# Redesigning a minibinder for Fulvivirga acyl carrier protein

The target was an acyl carrier protein from Fulvivirga.

Target sequence: MEVENTRQIIQVLKRLIASEQNLALENIQDHNSFFDLGLDSISAVYLMELAENELNIKLTPLDFWDYPTIAQFAEYIFNQNFKR

Starting minibinder: SEEERRLAERLERALGILLRMLARAASDEEADAIIPLGRGLFAELRALDPDAARRAFARFQAVAEERRRQ

Predicted structure:
Amino acid sequence: MEVENTRQIIQVLKRLIASEQNLALENIQDHNSFFDLGLDSISAVYLMELAENELNIKLTPLDFWDYPTIAQFAEYIFNQNFKR
Amino acid sequence: SEEERRLAERLERALGILLRMLARAASDEEADAIIPLGRGLFAELRALDPDAARRAFARFQAVAEERRRQ
């Protein structure tokens, strides 16, 4: 996928989380932590794989721990992989 | 129980993902972030399905050994 801004990554993460956690997309906010949304260690590993495949990037668990909200994680991903 | 079986299947899948990430890790820092999480999930799997845990551990050791040689 061609990524031009952090908002696009946020939308990808929200969609993946909504699908994996059976949450309504409108109930997922940018500032939510992954913990607040019900992700445990197993779900976090799944999310990382799904995000890697969708965005064609590489992630590590360290990235997830350092940037624990959707907005923070998306900004990190954008700055590391797509920012010019 | 069925609940335990489902958890064991989830743990095996998650361990598989972590092993792939370990195999591709470009630095020792990346590997060091993965190993403790893998150990935690391995311990949970061992409590539920010792045979699956033994197989996962063997794969984990093989990947770690191969990584050290590279």

All structures and binding changes described here were predicted by computer, not measured in the lab.

## Step 1: Glu29Arg and Leu41Phe

Both mutations fell in the binder's second helix. The starting design could not be placed reliably on the target, so neither old residue had known partners.

The pair was predicted to strengthen binding greatly, and the variant became the working design. Arg29 lay against the target's Leu62, and Phe41 against its Ser41, Ile42 and Val45. An aromatic ring and arginine's long carbon stem can both cover nonpolar surface, which may explain the gain, though their shares could not be separated.

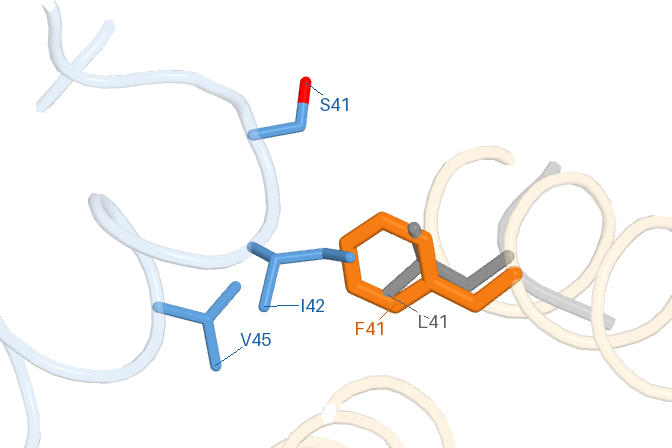
Leu41Phe beside target Ser41, Ile42 and Val45, with the old side chain in gray, the new one in orange and target residues in blue. Each close-up shows one of several predicted models, with close polar atoms joined by dashes; the text goes by what most predictions agree on, which may be fewer bonds.

## Step 2: Leu19Ala and Arg46Glu

Neither Leu19, in the binder's first helix, nor Arg46, in its second, made lasting contact with the target.

The variant ranked better, and both mutations were kept. The new side chains also stayed clear of the target, so contacts did not explain the improvement.

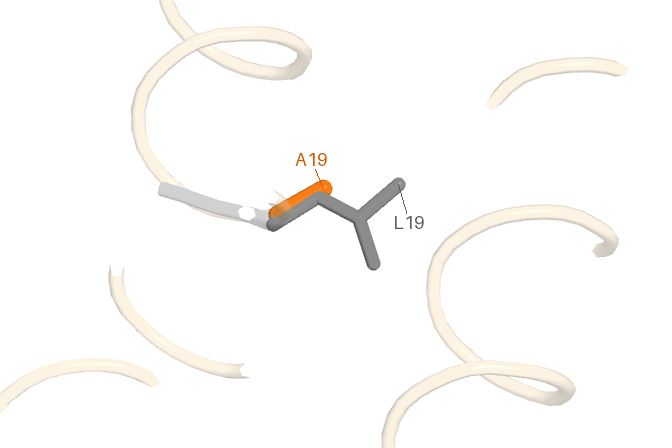
Leu19Ala, with no target residue near enough to draw.

## Step 3: Arg13Leu and Ile17His

In the first helix, Arg13 rested against the target's Tyr46, while Ile17 touched its Val45, Tyr46 and Glu49.

Predicted affinity was much lower, and the working design stood. The variant had no dependable position on the target. Histidine may have been too polar to replace a well-fitted isoleucine, and leucine lacked arginine's reach and charge.

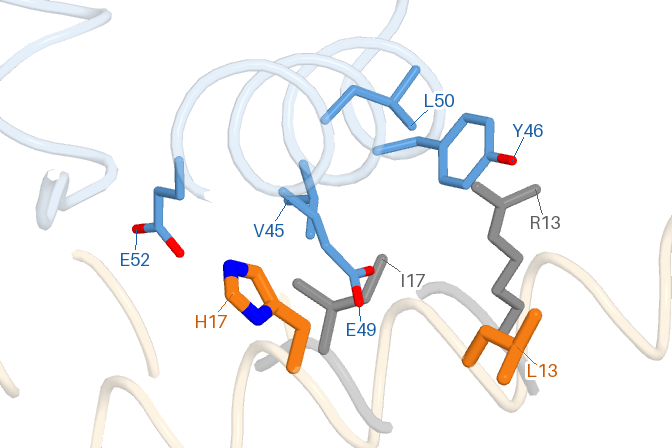
Ile17His and Arg13Leu near target Val45, Tyr46, Glu49, Leu50 and Glu52.

## Step 4: Arg10Glu and Ile34Leu

Arg10, in the first helix, formed a salt bridge with the target's Asp40, hydrogen-bonded to Ser43, and lay against Ile42 and Tyr46, with a backbone hydrogen bond to the latter. Ile34, in the second helix, touched the target's Pro61.

The modelled interaction got far weaker, with no clear binding arrangement, and both mutations were dropped. The charge reversal was the likelier cause, since glutamate would repel the aspartate that arginine had attracted.

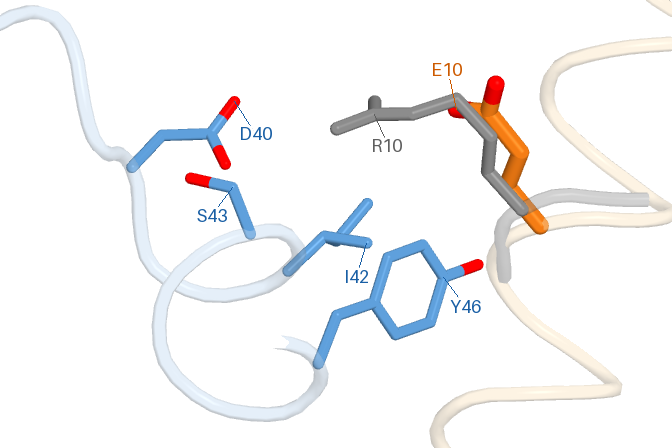
Arg10Glu with target Asp40, Ile42, Ser43 and Tyr46.

## Step 5: Arg29Lys and Phe41Arg

This step revisited the binder's Arg29, next to target Leu62, and its Phe41, over target Ser41, Ile42 and Val45.

The variant ranked far worse and was discarded. Its placement was uncertain, but arginine at 41 would have brought a charge to a largely nonpolar patch. Lysine at 29 kept the positive charge while giving up arginine's flat end group.

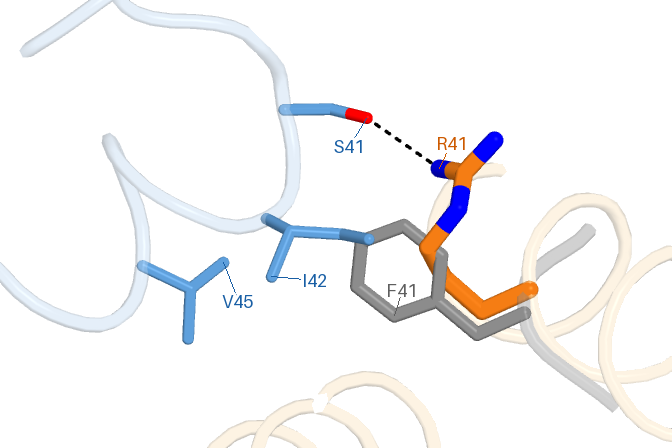
Phe41Arg next to target Ser41, Ile42 and Val45.

## Step 6: Ala14Val, Leu18Ile and Arg24Met

All three sat in the first helix. Ala14 grazed the target's Ile42, Val45 and Tyr46, and Leu18 met Val45. Arg24 formed a salt bridge with target Glu52, leaned on Lys58 and hydrogen-bonded to the backbone of Leu59.

Together the mutations were predicted to weaken binding sharply, and none was kept. No trustworthy complex emerged. Methionine could not reproduce arginine's polar bonds, and valine and isoleucine, which branch close to the backbone, may have crowded the helix face.

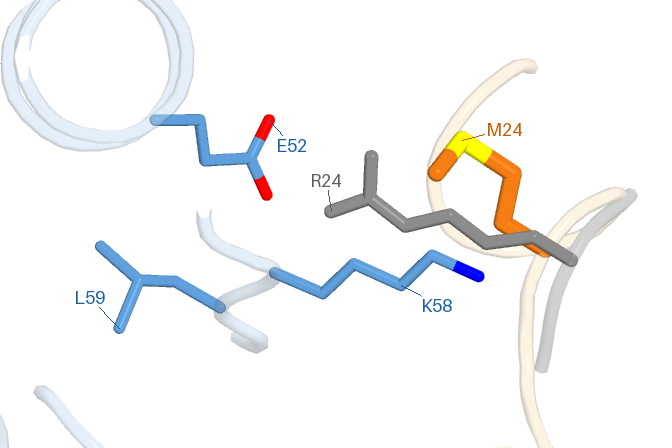
Arg24Met, overlaid on the working design's pose, with target Glu52, Lys58 and Leu59.

## Step 7: Leu11Met, Ala14Ser and Arg29Phe

The binder's Leu11, in the first helix, touched target Ile42. Ala14 sat lightly over Ile42, Val45 and Tyr46, and Arg29 met Leu62.

Predicted affinity fell steeply, so the working design was unchanged. The variant could not be positioned with confidence. Serine may have placed a hydroxyl in nonpolar surroundings, though the more flexible methionine or the rigid phenylalanine could also have fitted poorly.

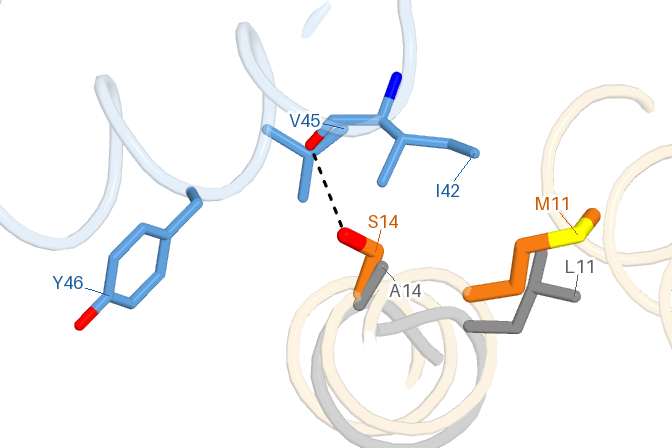
Ala14Ser and Leu11Met beside target Ile42, Val45 and Tyr46.

## Step 8: Ala14Met, Arg29Leu and Phe41Met

The binder's Ala14 and Phe41 both bordered target Ile42 and Val45, while Arg29 lay against Leu62.

This combination ranked much worse and was set aside, having found no reliable seat on the target. Every new side chain was hydrophobic, so that property alone was evidently not enough. Methionine may have been too large for position 14 and a poor substitute for a flat ring at 41.

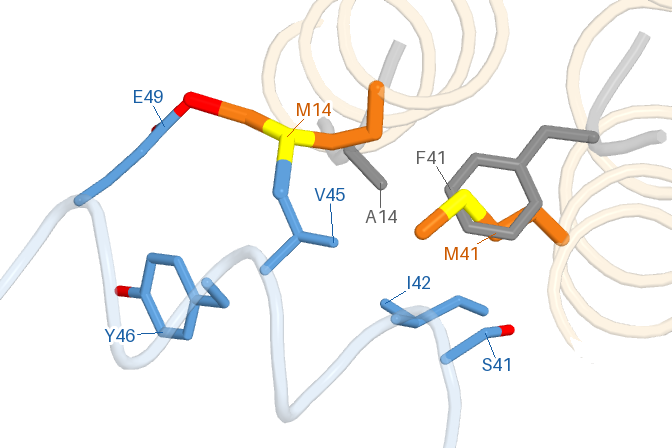
Phe41Met and Ala14Met with target Ser41, Ile42, Val45, Tyr46 and Glu49.

## Step 9: Leu18Ile and Met21Asn

On neighboring turns of the first helix, Leu18 touched target Val45 and Met21 touched target Met48.

The modelled interaction became much weaker, and neither mutation was retained. Ile18 still reached Val45, while Asn21 lost Met48 and hydrogen-bonded to the backbone of target Leu59. That bond may have been a poor trade for methionine's nonpolar contact, although isoleucine could have shared the blame.

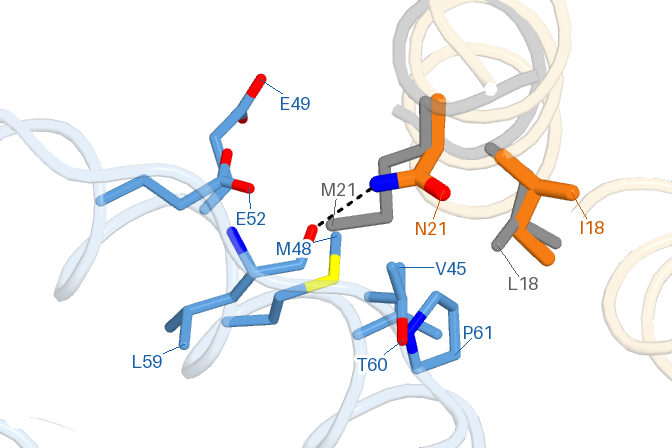
Met21Asn and Leu18Ile among target Val45, Met48, Glu49, Glu52 and Leu59 to Pro61.

## Step 10: Glu9Arg, Ala26Glu and Pro36Asp

Glu9, in the first helix, only brushed target Tyr46. Ala26, in the following loop, and Pro36, in the second helix, had no consistent target partners.

Predicted affinity was higher, and this became the working design. Arg9 still only brushed Tyr46, and the other two stayed off the target, but the binder's Ala14 now sat firmly against Val45. Removing a proline may have steadied the second helix, though the contacts offered little explanation.

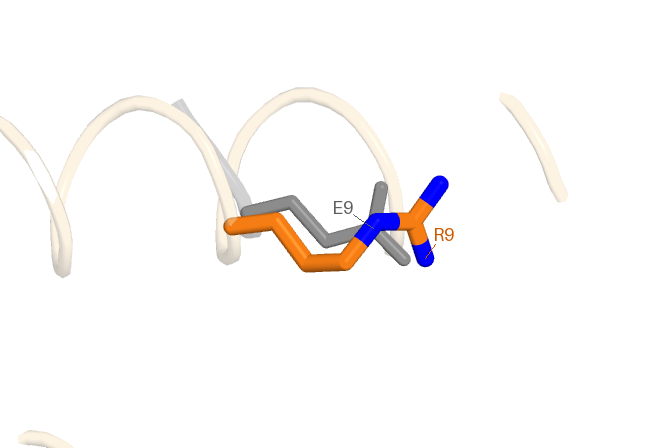
Glu9Arg, with no target residue within drawing range.

## Step 11: Arg13Phe, Ile17Leu and Leu37Glu

The binder's Arg13 touched target Tyr46, and Ile17 spanned Val45, Tyr46 and Glu49. Leu37, in the second helix, rested on target Pro61.

These mutations were predicted to weaken binding severely and were not carried forward. The complex was too uncertain to read. Glutamate at 37 would have put a charge against proline's nonpolar ring, and the other two changes may have disturbed the fit around Tyr46.

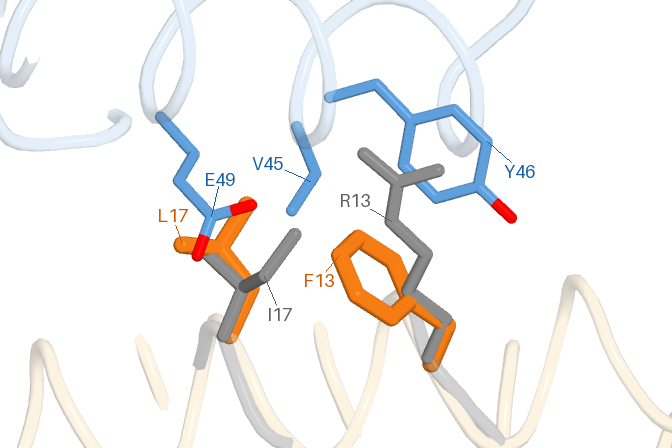
Arg13Phe and Ile17Leu, superimposed on the working design's pose, near target Val45, Tyr46 and Glu49.

## Step 12: Ile17Met and Met21Ile

This step exchanged two binder side chains: Ile17, against target Val45, Tyr46 and Glu49, and Met21, against target Met48.

The swap ranked far worse and was rejected. Both positions kept their partners, but the binder's Ala14 lost its close contact with Val45. With composition unchanged, the result suggested that side-chain shape mattered to how closely the helix settled.

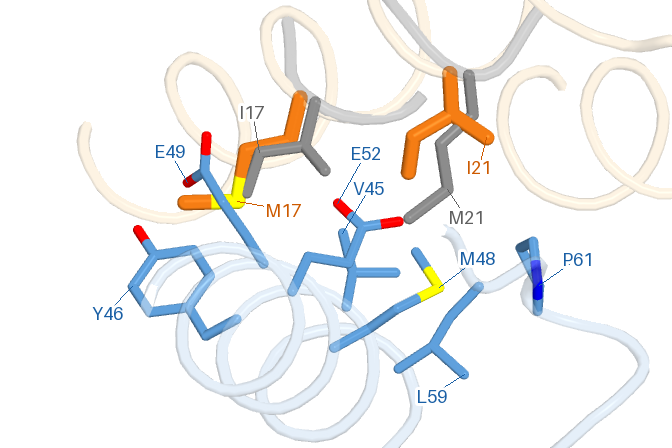
Ile17Met and Met21Ile facing target residues that include Val45, Tyr46, Met48 and Glu49.

## Step 13: Glu3Pro, Ile34Thr and Ala56His

Glu3, near the start of the first helix, and Ala56, in the third, had no stable target contacts. Ile34 lay against target Pro61.

The modelled interaction got stronger, and all three mutations joined the working design. Pro3 and His56 remained off the target, and Thr34 only skimmed Pro61. Elsewhere, the binder's Met21 reached Pro61, Arg24 gained a backbone hydrogen bond with target Lys58, and Glu30 formed a salt bridge with that lysine. The smaller threonine may have let this end settle closer, but it was never tested alone.

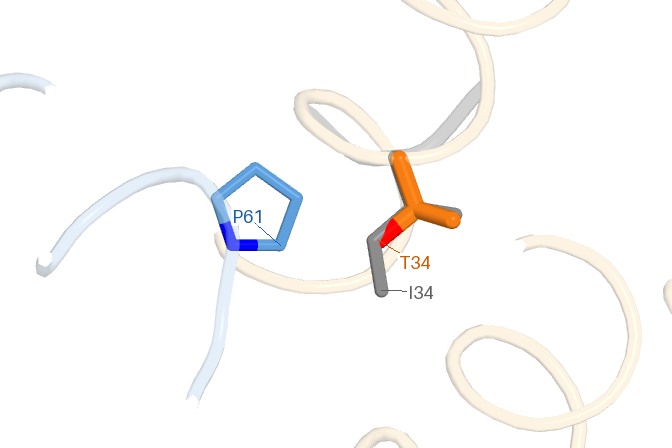
Ile34Thr beside target Pro61.

## Step 14: Met21Val and Phe41Ser

The binder's Met21 now bridged target Met48 and Pro61, while Phe41 covered target Ser41, Ile42 and Val45.

Predicted affinity was far lower, and the working design stayed. Val21 kept only Pro61, and the new serine just grazed target Ser41 and Ile42. The binder's Arg10 lost its bonds to Asp40 and Ser43, and Arg24 its backbone bond to Lys58.

New contacts, including a salt bridge from Arg29 to target Asp66, did not compensate. Shrinking both side chains probably left gaps and let the binder shift.

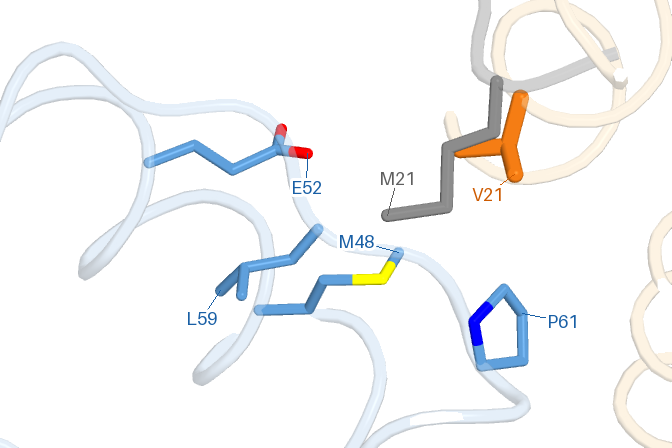
Met21Val with target Met48, Glu52, Leu59 and Pro61.

## Step 15: Leu18Thr and Phe41Arg

The binder's Leu18 and Phe41 both pressed on target Val45, with Phe41 also touching Ser41 and Ile42.

The variant ranked much worse and was abandoned. Thr18 hardly reached Val45, and Arg41 left it, hydrogen-bonding to target Ser41 and touching Ile42. The binder's Ala14 moved from Val45 to Ile42, and Arg10 again lost Asp40 and Ser43. Uncovering Val45 probably loosened the neighboring polar bonds too.

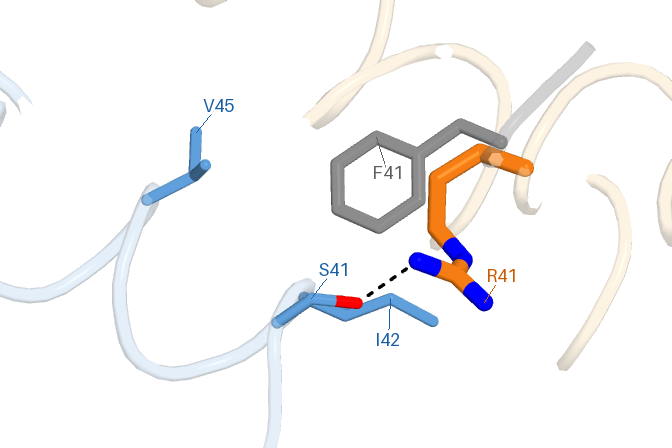
Phe41Arg shown with target Ser41, Ile42 and Val45.

## Step 16: Ala14Leu and Leu37Ala

The binder's Ala14 sat against target Val45, and Leu37 touched both Val45 and Pro61.

Moving bulk from one helix to the other was predicted to weaken binding greatly, and the variant was dropped. It had no well-defined position on the target. Leucine may have overfilled the space at 14 while alanine left a hole at 37.

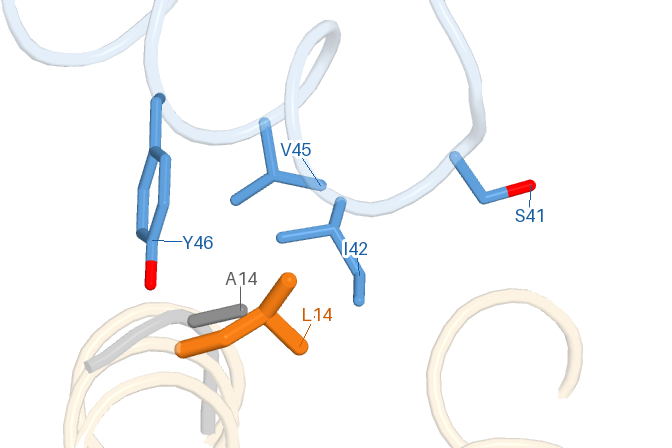
Ala14Leu near target Ser41, Ile42, Val45 and Tyr46.

## Step 17: Leu18Lys and Glu30Leu

The binder's Leu18 touched target Val45. Glu30, in the second helix, paired with target Lys58 and lay against Thr60.

The modelled interaction got far weaker, with no credible placement, and neither mutation was kept. Lysine would have brought a charge to a nonpolar site, and leucine could not maintain the salt bridge. Either might have been costly.

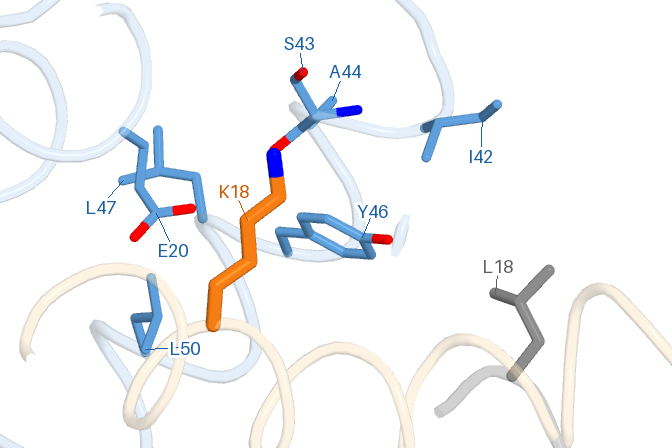
Leu18Lys, laid onto the working design's pose, with target residues including Ile42, Ser43, Ala44 and Tyr46.

## The final design

The best design came from step 13 and combined the mutations of steps 1, 2, 10 and 13. It ranked far better than the start and had a confidently predicted interface.

Final sequence: SEPERRLARRLERALGILARMLARAESDREADATIDLGRGFFAELEALDPDAARRHFARFQAVAEERRRQ

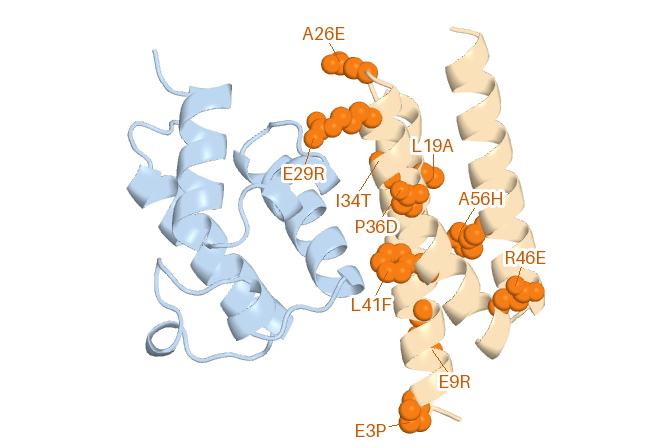
The final complex, with the target in pale blue, the binder in pale orange and side chains that differ from the start as orange spheres.

## What this target wants from a binder

The predictions favored close nonpolar coverage of the target's Ile42, Val45, Met48 and Pro61, supplied by the binder's first two helices. That meant leucines at binder positions 11, 18 and 37, a small alanine at 14, isoleucine at 17, a long methionine at 21 and an aromatic ring at 41. The binder's Arg13 lay against target Tyr46, and its Arg29 and Ala33 covered Leu62.

Around this core, the predictions favored complementary charges. The binder's Arg10, Arg20 and Arg24 paired with target Asp40, Glu49 and Glu52 respectively, while its Glu26 and Glu30 paired with Lys58.

Designs ranked worse when they put polar or charged groups into the core, enlarged position 14, shrank 21, 37 or 41, or removed a salt-bridging side chain. Even swaps among similar hydrophobic residues fared poorly, whereas the later gains came with changes at the rim or away from the target. Because mutations always came in groups, each single-position preference remains an inference.